# Side-chain substitutions in a minibinder against a bacterial esterase

The site on this bacterial esterase poses a mixed chemical problem. A strand offers backbone hydrogen bonds, while nearby helices and loops set aromatic and aliphatic side chains among charged ones. A binder has to cover the greasy surface without leaving polar groups buried and unpaired.

Target sequence: MGKRLAEPVSSERARELRVVGKYRVLFGDCDPMRVMYYGNYFRLFEVGRAELFRQHGHAFVHYIAQGLYLAVIEAQCRYLRPALYDDELEILAGFSEMSGARLRIDYLVRKSGGERVATGFTWHAVVNEQGRPVRLPQELRALLRHLLPASVAEGEDASD

Starting binder sequence: MTIEEEIKDYRETLIDIYIDKKGMSKEDAEKLVQKLSDFYVQVFHKVEENKGKDTVTVKMDDN

Computed backbone of the complex, before any changes:
Amino acid sequence: MGKRLAEPVSSERARELRVVGKYRVLFGDCDPMRVMYYGNYFRLFEVGRAELFRQHGHAFVHYIAQGLYLAVIEAQCRYLRPALYDDELEILAGFSEMSGARLRIDYLVRKSGGERVATGFTWHAVVNEQGRPVRLPQELRALLRHLLPASVAEGEDASD
Amino acid sequence: MTIEEEIKDYRETLIDIYIDKKGMSKEDAEKLVQKLSDFYVQVFHKVEENKGKDTVTVKMDDN
């Protein structure tokens, strides 16, 4: 049996997410038919992830100054509707799960009128400057324990 | 220049920056840049392999 696949973002979960950013689809984001390339949604997820951390007072430059970097170890994007050149998109994101040295974030991308374009998630590990996984920073773990049910944070505590 | 060569040039640029700006050893900078950039390389390939599908999943080995 191979590795277990993580659960997709449900429609109910997508309703719980909050807008963290906006994005105007550029000509360079699109194929010749002016449809946004599917791979570019992972960049929109990154935009949303950075804003999610910033809005909780944890901008990524803070962690980078400590020699800590966020690596993507698993991701999924489910495509519901195409986005076209010049669409204005909303990026919604939220923390969803923490396990040891790993963190999951969920995403919804929608048009400014509310039409859902894509959903997805990323799983991350924090790595040091040697590229080796380390525990989530203490302040981030404390934030996530406050935001997440204990069942999704099981197996780790703040005792470092 | 091929896509692979462009990715290689991009990574080499980041490696030089990490050495110069962060004082990292070349070996450490190479490992870190590889770890952080491999995801988008895999996204590019997975999206092309799965053109027209409703879902793309990317999973990195043993990170």

The binder has 63 residues and includes two helices and a short strand. All structures and binding changes here come from a computational model that evaluates predicted interfaces, not from measurement. Each variant is built from and compared with the reference, the best design so far, initially the starting binder. Target residues are labelled as such; all others are the binder's.

## L36F, V47P and K59E

Together, these substitutions lower computed binding. In the reference, L36 of the second helix rests on target Y69 and A71, V47 meets target Y38, and K59 lies against target E74. The variant cannot be placed reliably. Proline may disrupt the helix, but its effect is not isolated.

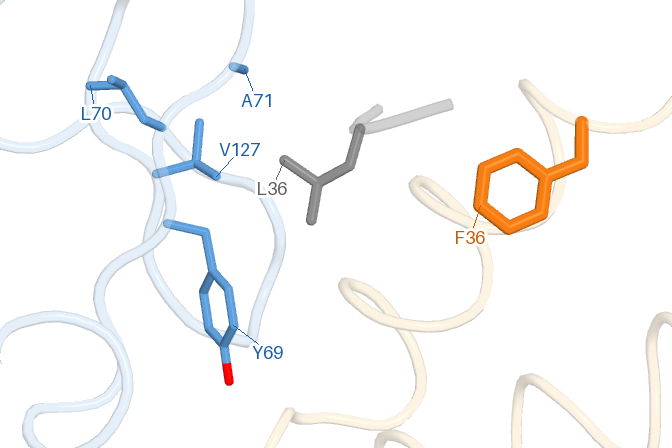
L36F overlaid on the reference pose near target Y69 and A71, with the old side chain gray, the new one orange and target residues blue. In every panel, a dashed line is a polar contact in that particular model; a bond that most other predictions lack is treated as absent in the text.

## K59E

On its own, K59E ranks worse. This strand lysine hydrogen-bonds to the backbone of target R4 and lies against target E74. Glutamate yields no dependable pose, plausibly because it brings a negative charge next to that acidic residue.

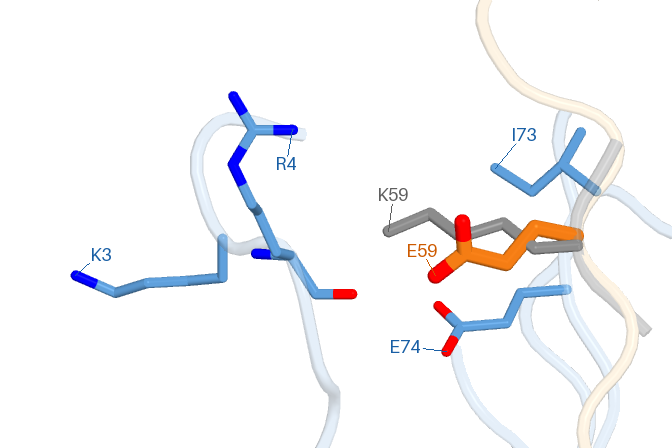
K59E with target K3, R4, I73 and E74.

## V56H

The calculation disfavors V56H. The strand's valine sits against target F42 and Y79 while its backbone pairs with target C77. Histidine's contacts are unresolved, but a larger, more polar ring probably suits this spot less than a compact, strand-favoring side chain.

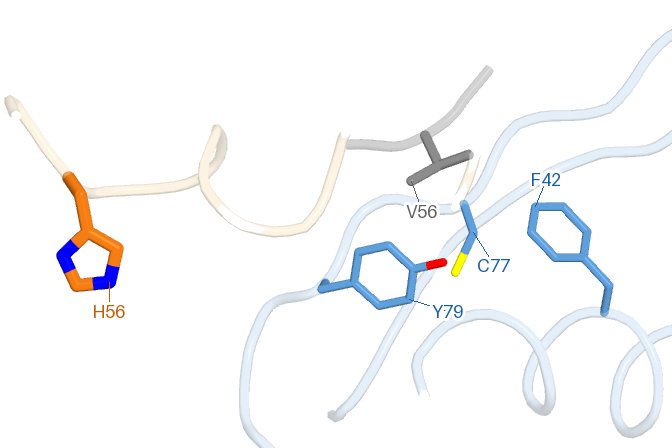
V56H laid onto the reference pose beside target F42, C77 and Y79.

## D28Q, V47F and D62W

The predicted effect of this combination is negative. In the reference, D28 only grazes target E129 and Q130, V47 contacts target Y38, and D62 in the tail forms a salt bridge with target K3. Losing that charge pair or adding bulk could be responsible; no reliable pose distinguishes them.

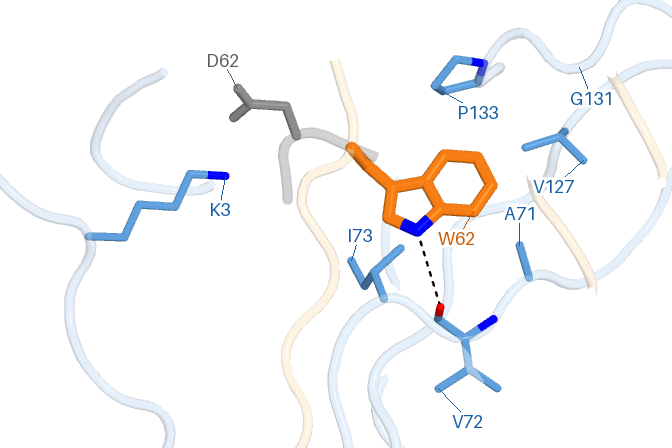
D62W among target K3, I73, V127 and P133.

## F39N

With F39N, the modelled interface deteriorates. F39 projects from the second helix onto a hydrophobic patch of target F42, V72 and A75. The variant's placement is uncertain, and asparagine is presumably too small and polar to replace the ring.

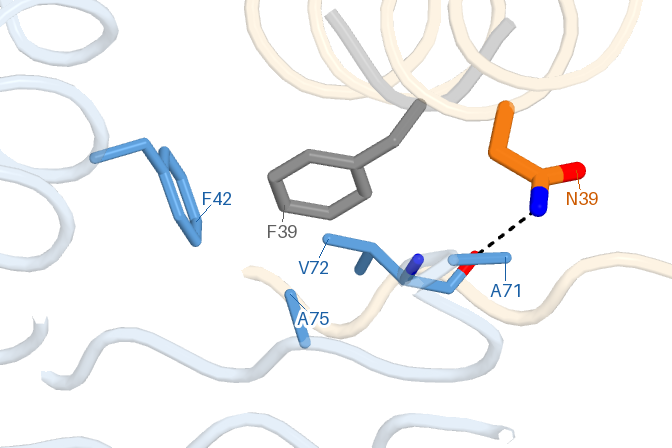
F39N with target F42, A71, V72 and A75.

## L32S

Computed binding goes down with L32S. This second-helix leucine leans on target Y69 and E129. Serine gives no settled arrangement and likely offers too little nonpolar surface to cover the tyrosine.

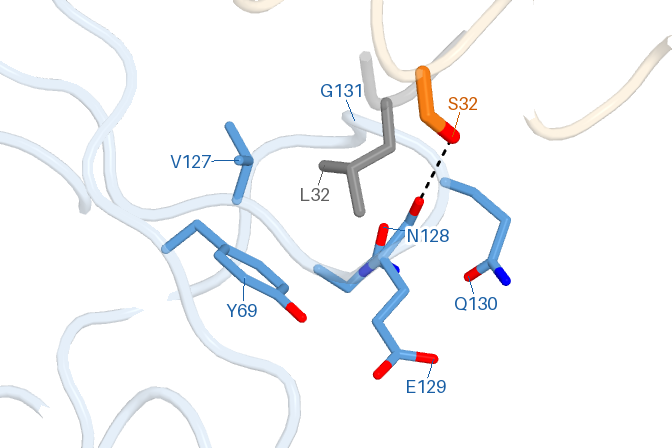
L32S near target Y69 and E129.

## K31F

K31F is disfavored by the calculation. K31, on the second helix, has no persistent target partner, and the variant has no trustworthy pose. The contacts do not explain this result.

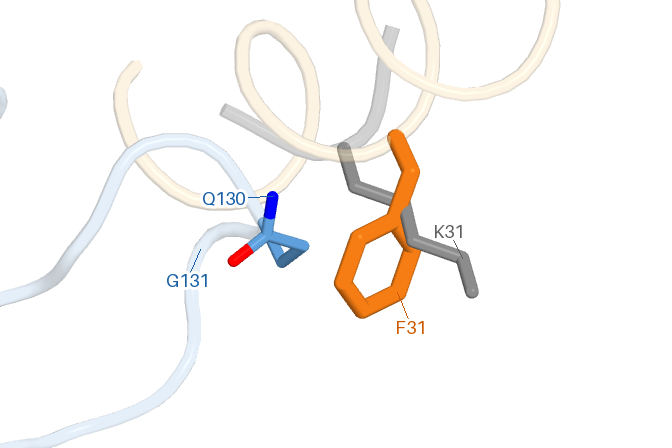
K31F superimposed on the reference pose near target Q130 and G131.

## K22L

The K22L variant ranks worse. From the end of the first helix, K22 donates a hydrogen bond to the backbone of target I64 and pairs with target E129. Leucine can do neither, which may explain why no convincing pose emerges in this background.

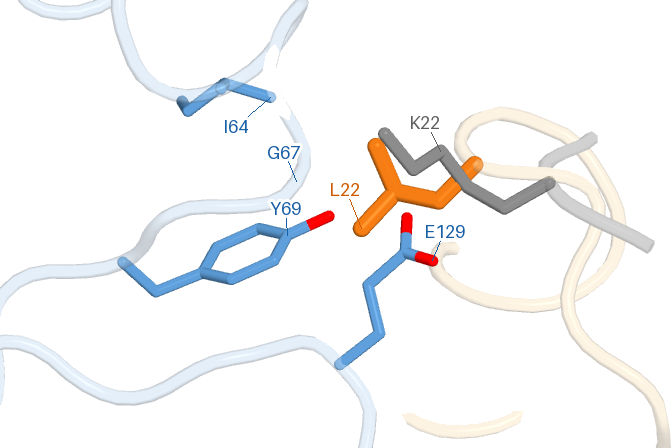
K22L placed on the reference pose beside target I64, Y69 and E129.

## K35E, F39Y and K59E

The modelled interface deteriorates under these substitutions. In the reference, K35 brushes target A71, V127 and G131, F39 covers the hydrophobic patch, and K59 adjoins target E74. The new contacts are undetermined. K59E is already unfavorable alone, so little can be concluded about its companions.

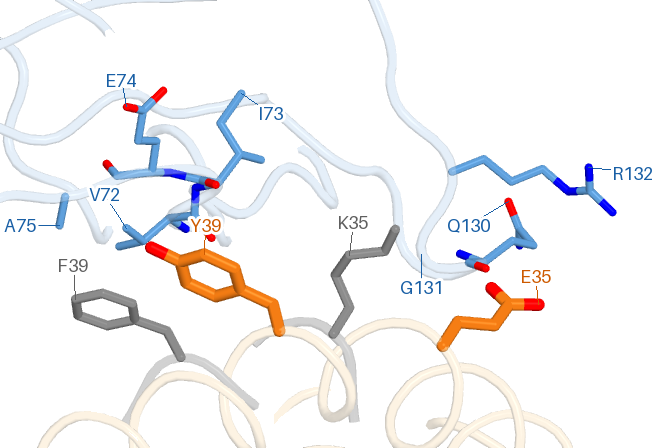
F39Y and K35E overlaid on the reference pose with target V72, A75, Q130 and G131.

## Y40R, V47R and N63D

This set has a negative predicted effect. Y40 of the second helix hydrogen-bonds to target E46, V47 touches target Y38, and terminal N63 skims target P133. The variant finds no clear placement. Long, charged arginines may fit poorly here, even with an acid nearby, though no single substitution can be blamed.

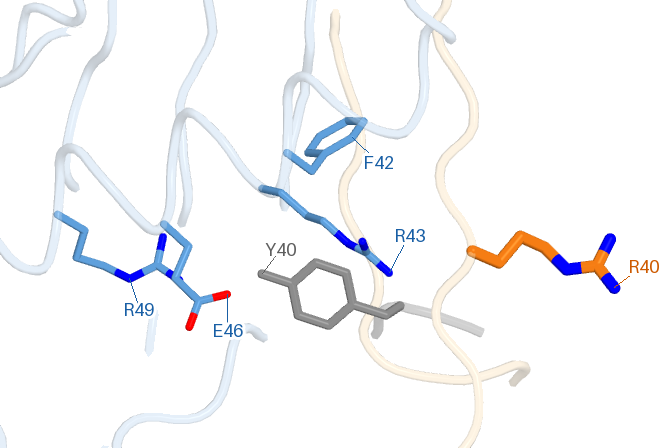
Y40R laid onto the reference pose among target F42, R43, E46 and R49.

## V47L, D54V and N63I

Computed binding falls with this trio, and the starting binder remains the reference. D54, in the loop before the strand, makes a backbone hydrogen bond with target Y79, which valine could in principle keep. Leucine enlarges the side chain facing target Y38, and N63 has little contact to lose. Without a dependable pose, the cause stays open.

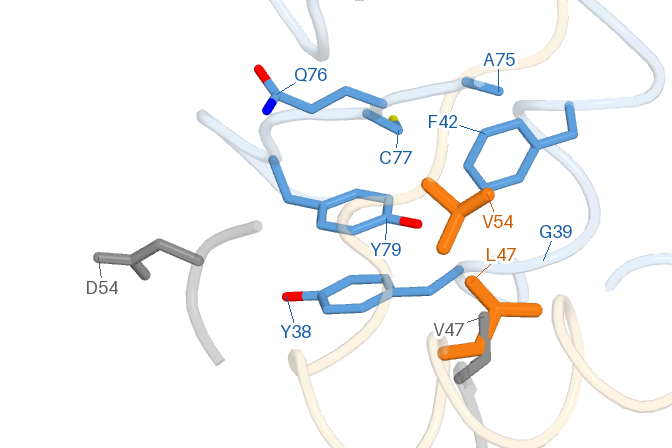
V47L and D54V superimposed on the reference pose with target Y38, G39, C77 and Y79.

## F39Y

Alone, F39Y improves the modelled interface greatly and is carried forward. Tyrosine keeps the ring's contacts with target V72 and A75 but gives up target F42. Elsewhere, Y18 gains contact with target Y69 and V47 with target G39, while K59 loses its hydrogen bond to target R4.

The hydroxyl has no identified partner, so the benefit may come from a subtle reseating of the binder. Read alongside F39N, this suggests that position 39 accepts polarity as long as the aromatic ring stays.

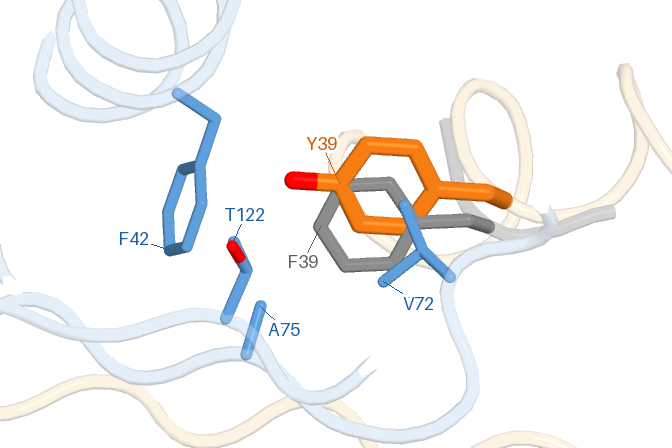
F39Y with target F42, V72, A75 and T122.

## K22L in the Y39 background

Added to the new reference, K22L ranks far worse. Again it removes the lysine's links to target I64 and E129, and the binder cannot be positioned with confidence. This binding arrangement appears to depend on that polar anchor.

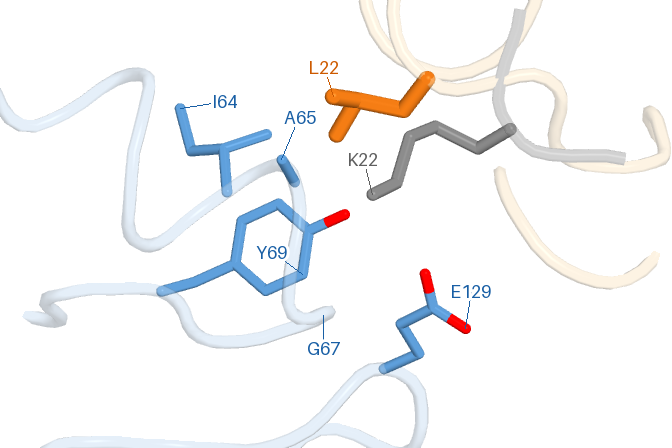
K22L overlaid on the reference pose near target I64, A65, Y69 and E129.

## L32V

The calculation disfavors L32V. In this reference, leucine contacts target Y69; valine keeps that contact and adds target E129. K22 also gains packing against target I64, and V58 against target F42. These additions do not account for the decline, although valine's lower helix propensity might.

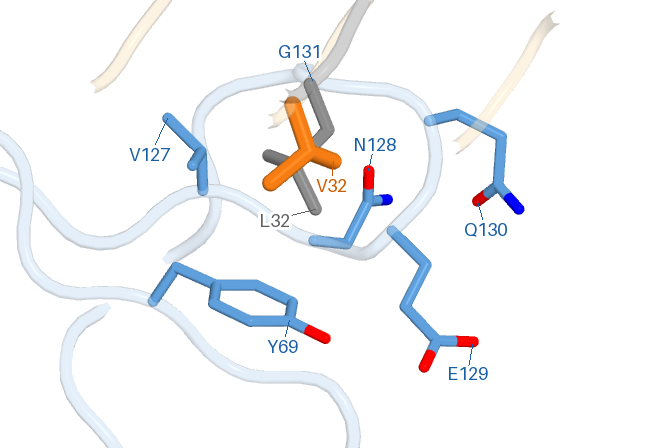
L32V beside target Y69, V127 and E129.

## E6R, K22L and L36N

Computed binding goes up sharply with this combination, which becomes the reference. The pose shifts. R6 on the first helix reaches target Y37, whereas E6 had no steady partner. Position 22 leaves target I64 and E129, and its leucine settles against target A50, E51 and R54, presumably using the nonpolar stems of the charged residues. N36 only lightly contacts target E46, L70, A71 and V72, replacing leucine's packing on target Y69 and A71.

Y10 now lies against target F42 and R43 and hydrogen-bonds to the latter's backbone. Meanwhile, Y18 and L32 release target Y69, and M24 leaves target E129. Leucine at 22, unfavorable alone, seems to be accommodated because it faces a different surface. Which substitution drives the shift is not established.

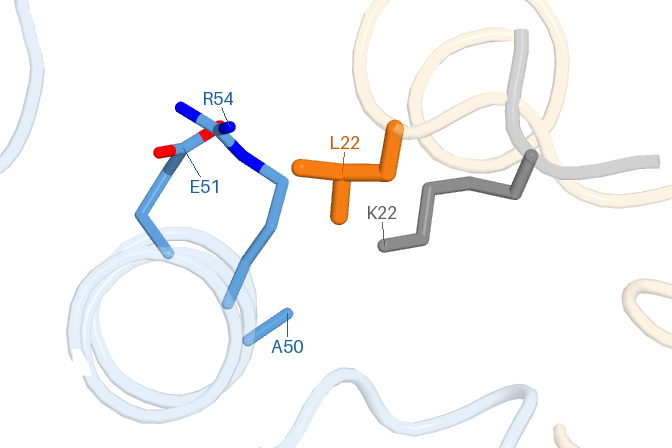
K22L with target A50, E51 and R54, the old binder laid onto the new pose.

## R6K, N36Y and M60F

The predicted effect of these substitutions is strongly negative, so the reference stands. R6K shortens the side chain on target Y37, N36Y adds bulk where contact was light, and M60F alters a residue that both packs and pairs backbones with target I73. Crowding is plausible, but there is no reliable pose, and the individual effects are not separated.

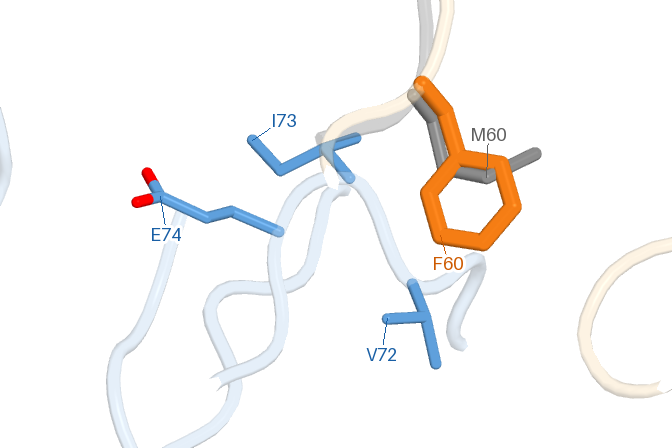
M60F beside target V72, I73 and E74.

## The resulting design

The best design overall carries E6R, K22L, L36N and F39Y. It ranks far better than the start, and its interface is predicted with confidence.

Final binder sequence: MTIEERIKDYRETLIDIYIDKLGMSKEDAEKLVQKNSDYYVQVFHKVEENKGKDTVTVKMDDN

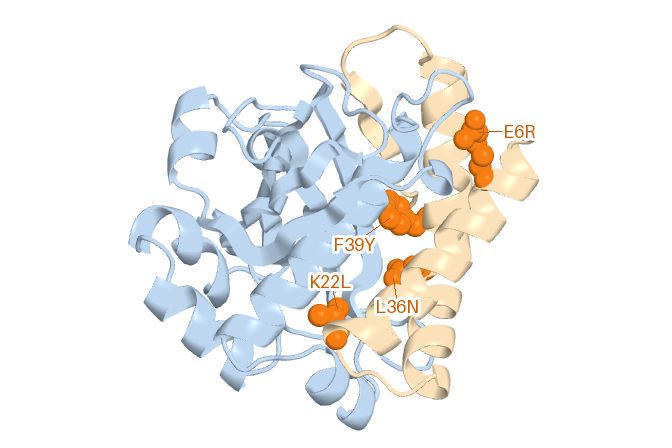
The final complex, with the target pale blue, the binder pale orange and side chains that differ from the start as orange spheres.

## What this target wants from a binder

The predictions favor an extended segment that pairs with the target's strand: D54, V56, V58 and M60 make backbone hydrogen bonds to target Y79, C77, A75 and I73, respectively. Along it, they prefer compact, hydrophobic valine over histidine at 56, and lysine over glutamate at 59, next to target E74.

On the second helix, the clearest preference is tyrosine at 39, over target V72 and A75. In the final model, V43, F44 and V47 cover the region around target Y37 and F42, Y40 hydrogen-bonds to target E46, and K31 and K35 supply positive charges for target E129.

In the favored pose, the first helix contributes R6 against target Y37, Y10 against target F42 and R43, a D9 salt bridge to target R43, a Y18 hydrogen bond to target E46, and L22 near target A50. These roles are read from the model, without individual tests in that pose.

The calculations argue against a small polar residue at 39, serine or valine at 32, phenylalanine at 31, and leucine at 22 without its accompanying substitutions. Every replacement of V47 ranks worse, but always alongside other changes, so keeping valine there is a more tentative preference.